A binder for this transthyretin-like family protein from Strongyloidea has to fit a patch of strands and loops where aromatic and aliphatic side chains sit among charges and backbone groups. The chemical problem is to cover the greasy parts without leaving polar atoms buried and unpaired. All structures and binding outcomes here come from computation, not measurement.

Target sequence: MYQMRLLIIFALAICSSSIRQQSVAVSGRLMCGDRPAAGVKVKLWDEDDGPDPDDVLDEAYTDEGGAFFLKGSERELTNIDPVVKVYHDCDDGILPGQRKVKFYIPDTYISSGSTPKRVFNLGMINLEIIFAKEERVFF

Starting minibinder (84 residues): EELPEELKELLRRAAKEVFREFREKGGDVVPFSKPKKVRFEGREYEAGISGKREDDVVYFNVLLFEGDRLKAAYHIKKPLEELQ

Each design modifies the baseline, meaning the best sequence so far.

## Design 1: Ser50

The substitution p.Ser50Asn changes a serine on binder strand 2 that lies against target Met124 and Ile125 and hydrogen-bonds to the Asn126 backbone. Predicted binding is essentially unchanged, so the baseline stays. Asparagine keeps the hydrogen bond and the Met124 contact but loses Ile125.

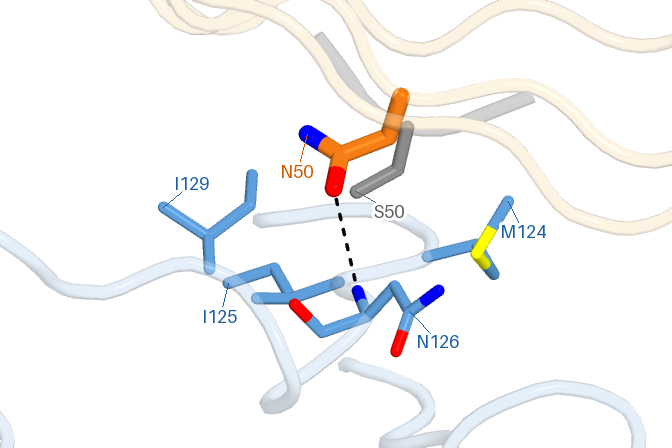
The p.Ser50Asn site, with the old side chain gray, the new one orange, and target Met124, Ile125 and Asn126 blue. In every panel, a dashed line is a polar contact in that particular model; the text goes by what most predictions agree on, which may be fewer bonds.

## Design 2: Glu46 and Leu63

Here p.Glu46Tyr accompanies p.Leu63Ile. Glu46, on strand 2, grazes target Ala132, while Leu63, on strand 3, rests against target Phe103 and Ile125. The calculation strongly disfavors the pair and finds no reliable pose. Isoleucine's branching may fit poorly, but either substitution could be responsible.

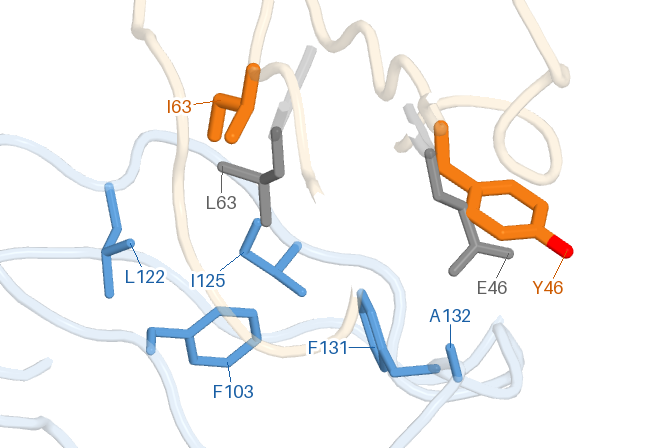
Substitutions p.Leu63Ile and p.Glu46Tyr with target Phe103, Ile125 and Ala132.

## Design 3: Arg69

On strand 4, p.Arg69Ile replaces an arginine that forms a salt bridge with target Asp81 and leans on Tyr104. Predicted binding is much weaker, and the binder's placement becomes uncertain. Losing the charge pair is a likely cause.

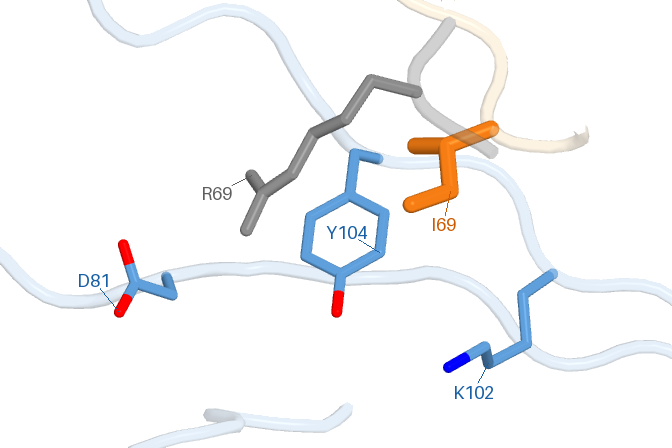
The p.Arg69Ile site with target Asp81 and Tyr104.

## Design 4: Glu1

With p.Glu1Lys, the charge reverses on the binder's first side chain, which only brushes target Thr108. This is heavily disfavored by the calculation. No dependable pose emerges, which so marginal a contact does not explain.

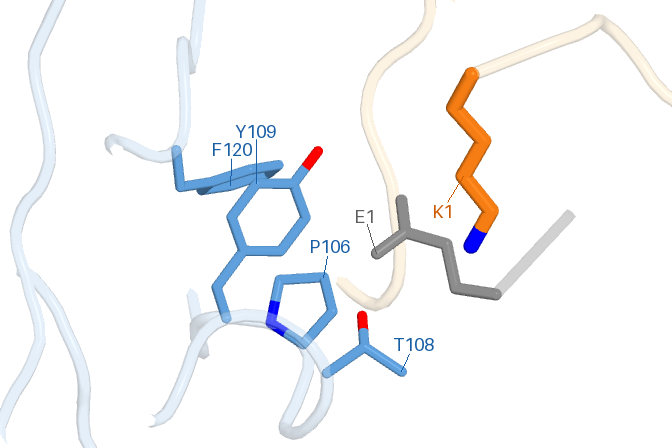
The p.Glu1Lys variant overlaid on the earlier pose, with target Thr108 and Tyr109.

## Design 5: Pro31 and Phe65

This design combines p.Pro31Val and p.Phe65Tyr. Pro31, on strand 1, just reaches target Asn126, and Phe65, on strand 3, sits against target Phe103 and Phe131. Predicted binding is weaker. Valine finds no steady partner and tyrosine only skims both rings, so its hydroxyl may not suit this hydrophobic patch, though the effects are not separated.

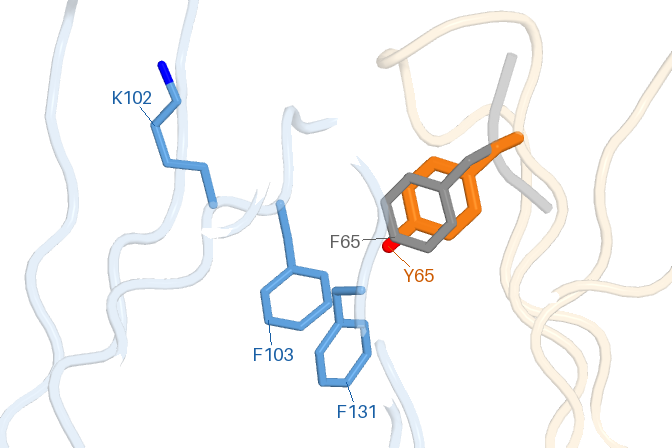
The p.Phe65Tyr site with target Phe103 and Phe131.

## Design 6: Leu70

On strand 4, p.Leu70His replaces a leucine nestled against target Phe103 and Phe120. Predicted binding is far weaker, with no trustworthy pose. A polar imidazole is probably a poor replacement for hydrocarbon beside these rings.

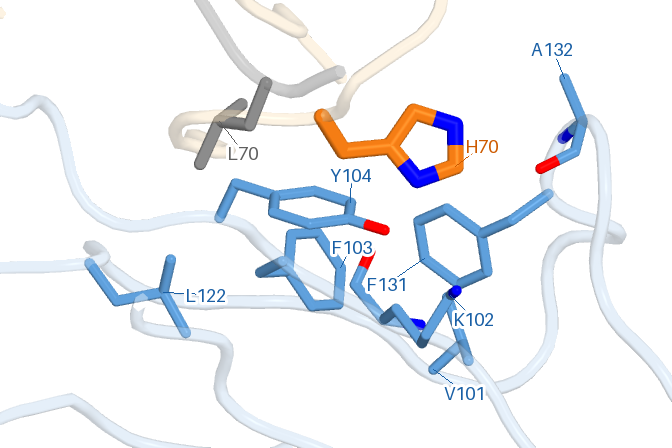
The p.Leu70His site with target Phe103, Tyr104 and Leu122.

## Design 7: Pro35

The substitution p.Pro35Asp alters a strand 1 proline lightly touching target Ile129. The calculation disfavors it. Aspartate makes no lasting contact, and packing against target Leu122, Ile125 and Phe131 is lost elsewhere. A carboxylate may be unwelcome near this nonpolar surface.

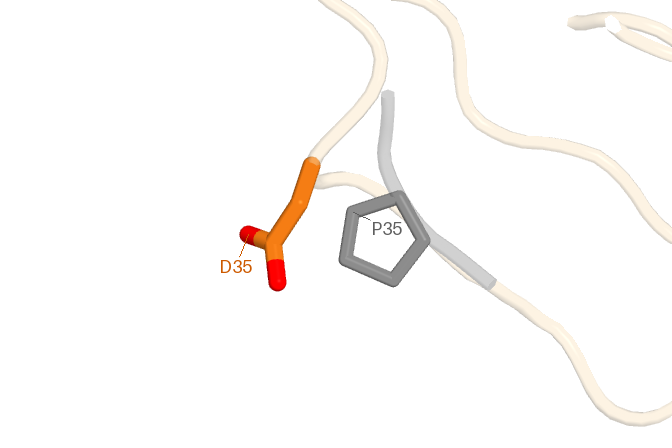
The p.Pro35Asp site, with the old binder overlaid on the new pose.

## Design 8: Asn61

On strand 3, p.Asn61Phe replaces an asparagine that hydrogen-bonds to the target backbone at Leu122 and Met124 and lies against Gly123 and Met124. The design is strongly disfavored by the calculation and cannot be placed confidently. Phenylalanine is bulkier and cannot make the amide's hydrogen bonds, and both probably matter.

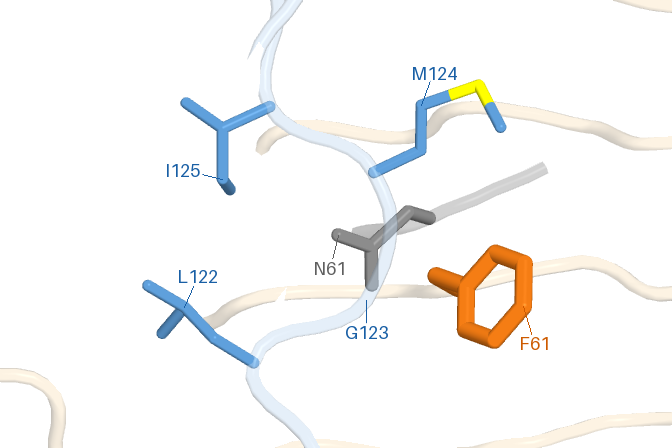
The p.Asn61Phe site with target Leu122, Gly123 and Met124.

## Design 9: Gly51 and Gly67

Two glycines gain side chains through p.Gly51Tyr and p.Gly67Gln. The first, on strand 2, grazes target Met124, and the second, in a loop, grazes target Lys133. Predicted binding is much weaker. Neither new residue engages steadily, and binder Ser50 loses its hydrogen bond to target Asn126. One or both positions may need glycine's small size or backbone freedom.

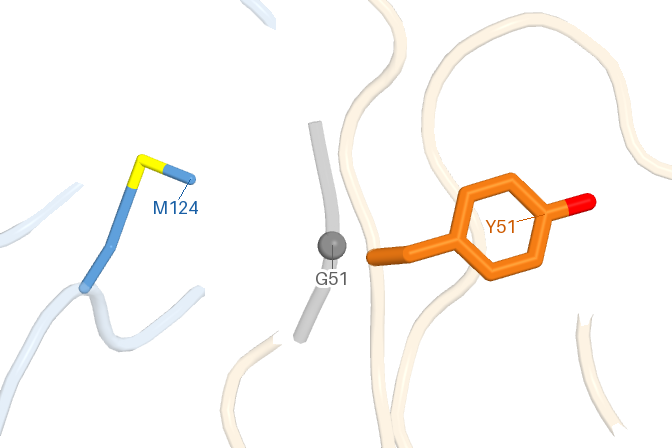
The p.Gly51Tyr site with target Met124.

## Design 10: Glu1

With p.Glu1Thr, a neutral side chain replaces the glutamate brushing target Thr108. The result is weaker predicted binding. Threonine faintly contacts target Thr108 and Arg118, while binder Ser50 and Phe65 lose some packing. How the terminus would cause this is unclear.

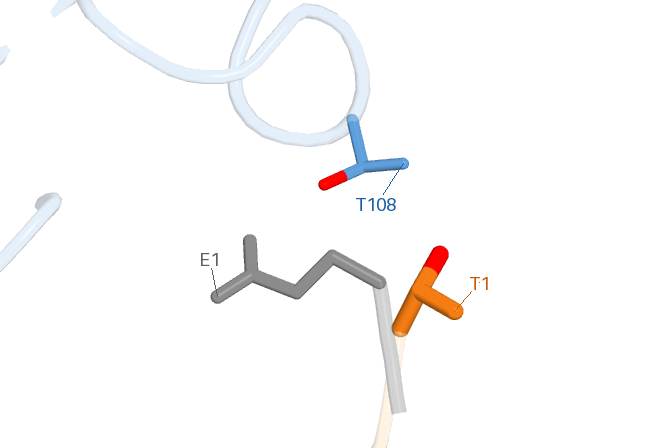
The p.Glu1Thr site with target Thr108, the old binder overlaid on the new pose.

## Design 11: Pro31 and Pro35

Together, p.Pro31Leu and p.Pro35Trp enlarge strand 1 residues that skim target Asn126 and Ile129, respectively. The calculation has no clear preference, and neither is retained. Leucine meets target Gly33 and Met124, while tryptophan covers target Ile129 and Phe131 and hydrogen-bonds to the Ile130 backbone. Binder Ser50, however, loses its packing and hydrogen bond, perhaps cancelling those gains.

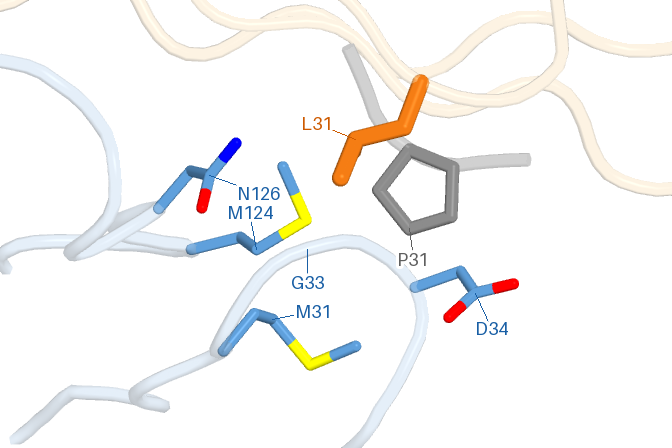
The p.Pro31Leu site with target Gly33, Met124 and Asn126.

## Design 12: Leu63

The substitution p.Leu63Asn puts an amide where leucine contacts target Phe103 and Ile125. Predicted binding becomes far weaker, without a reliable pose. The side chains have similar shapes, which points to polarity as the likely problem.

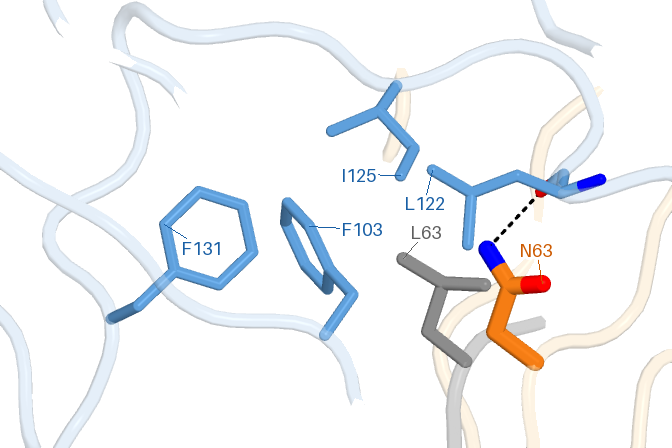
The p.Leu63Asn site with target Phe103 and Ile125.

## Design 13: Pro31

In p.Pro31Ser, a small polar residue replaces the proline grazing target Asn126. Predicted binding is stronger, and this becomes the baseline. Serine hydrogen-bonds to the backbone of target Gly33 and rests against Asp34. Neither valine nor leucine makes that bond, so it plausibly explains the gain, which comes despite binder Lys52 approaching the like-charged target Arg29.

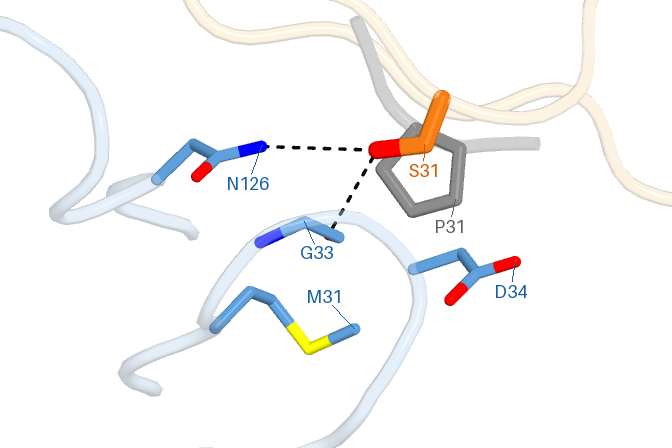
The p.Pro31Ser site with target Gly33, Asp34 and Asn126.

## Design 14: Gly48 and Asn61

Here p.Gly48Tyr changes a strand 2 glycine just touching target Ile129, and p.Asn61Lys changes the asparagine bonded to the backbone of target Leu122 and Met124. The calculation sharply disfavors the combination and leaves the pose unresolved. As in design 8, losing the amide is a plausible cause, although tyrosine's bulk could contribute.

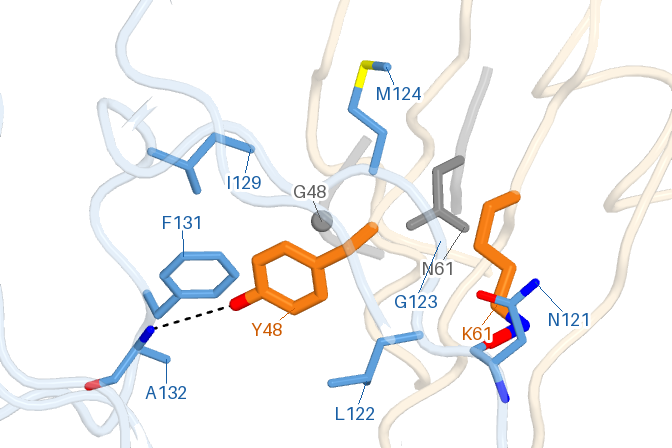
Substitutions p.Asn61Lys and p.Gly48Tyr with target Leu122, Met124 and Ile129.

## Design 15: Ser50 and His75

This design pairs p.Ser50Asn with p.His75Arg. Ser50 lies along target Met124, Ile125 and Asn126, and His75, on strand 4, along target Asn121 and Gly123. They hydrogen-bond to the backbone of Asn126 and Asn121, respectively. Predicted binding is much weaker. Both bonds survive, but each residue now packs only against its bonding partner, suggesting a looser fit.

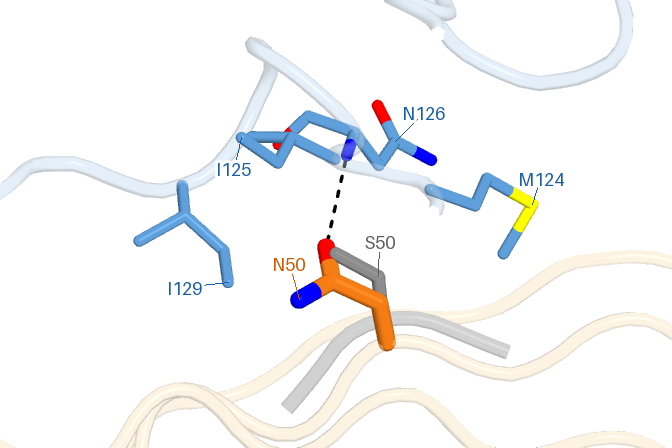
The p.Ser50Asn site with target Met124, Ile125 and Asn126.

## Design 16: His75

Now p.His75Arg alone replaces the histidine beside target Asn121 and Gly123. Predicted binding is about level, so histidine stays. Arginine preserves the Asn121 bond, though some strand 1 contacts disappear. Both substitutions in design 15 are thus tolerated singly, suggesting a cost of combining them, although p.Ser50Asn alone is tested only on the earlier baseline.

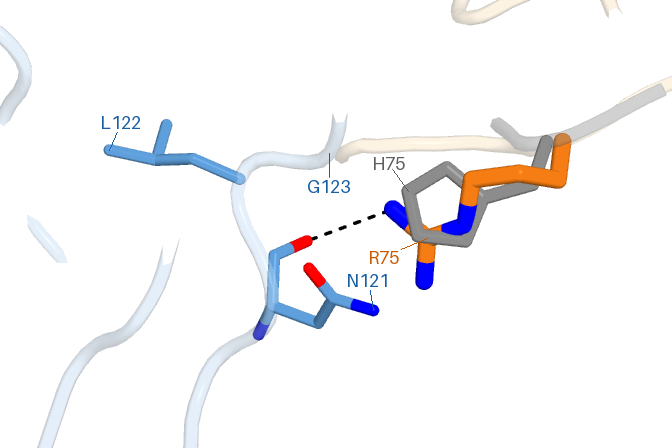
The p.His75Arg site with target Asn121 and Gly123.

## Design 17: Ser33 and Asp68

The substitution p.Ser33Gly removes a strand 1 side chain touching target Asn126 and Ile129, while p.Asp68Glu lengthens a loop residue touching target Lys133. The calculation favors the pair, and both enter the baseline. Glycine only grazes the serine's partners and glutamate still meets Lys133, so the contacts offer little explanation. Added flexibility or a longer reach toward the positive lysine might help, but neither is isolated.

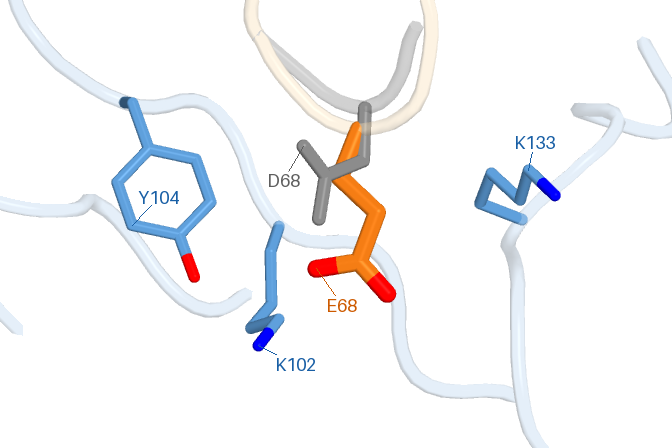
The p.Asp68Glu site with target Lys102, Tyr104 and Lys133.

## Design 18: Lys52 and Leu70

On strand 2, p.Lys52Leu removes a positive charge near target Arg29, while on strand 4, p.Leu70Val shortens the leucine against target Phe120. Predicted binding comes out weaker. The new leucine contacts target Met124, and valine contacts target Phe103 and Phe120 with a backbone hydrogen bond to Tyr104. However, binder Leu63 loses target Ile125 and binder Phe65 loses target Phe103, which may outweigh those gains.

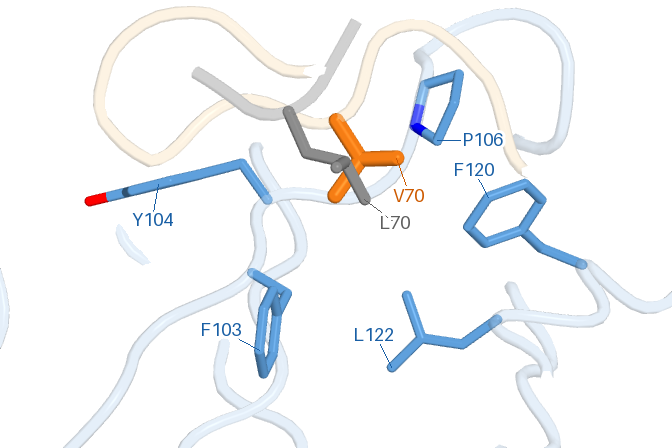
The p.Leu70Val site with target Phe103, Tyr104 and Phe120.

## What the predictions favor

The best overall is design 17, carrying p.Pro31Ser, p.Ser33Gly and p.Asp68Glu. Its predicted binding is far stronger than the starting binder's, and its interface is confidently modelled.

Final sequence: EELPEELKELLRRAAKEVFREFREKGGDVVSFGKPKKVRFEGREYEAGISGKREDDVVYFNVLLFEGERLKAAYHIKKPLEELQ

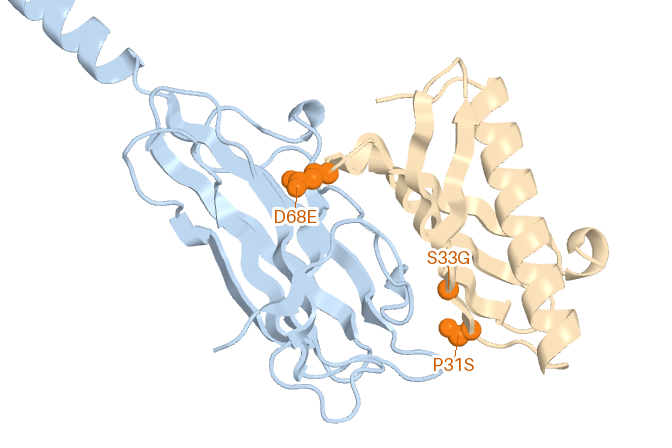
The final complex, with the target pale blue, the binder pale orange and side chains differing from the start as orange spheres.

The predictions favor hydrophobic binder residues, Leu63, Phe65 and Leu70, over target Phe103, Phe120, Ile125 and Phe131. Around them, they favor compact polar side chains, binder Ser31, Ser50 and Asn61, that hydrogen-bond to the target backbone, plus binder Arg69 paired with target Asp81. Binder position 75 accepts histidine or arginine, and binder Gly33 and Glu68 are supported only as a pair.

The calculations argue against putting polar groups in the hydrophobic cluster, replacing binder Asn61, Arg69 or Glu1, placing aspartate at binder position 35, or enlarging binder Gly51 and Gly67 together. Extra contacts bring no predicted benefit in the designs that give up central packing to make them.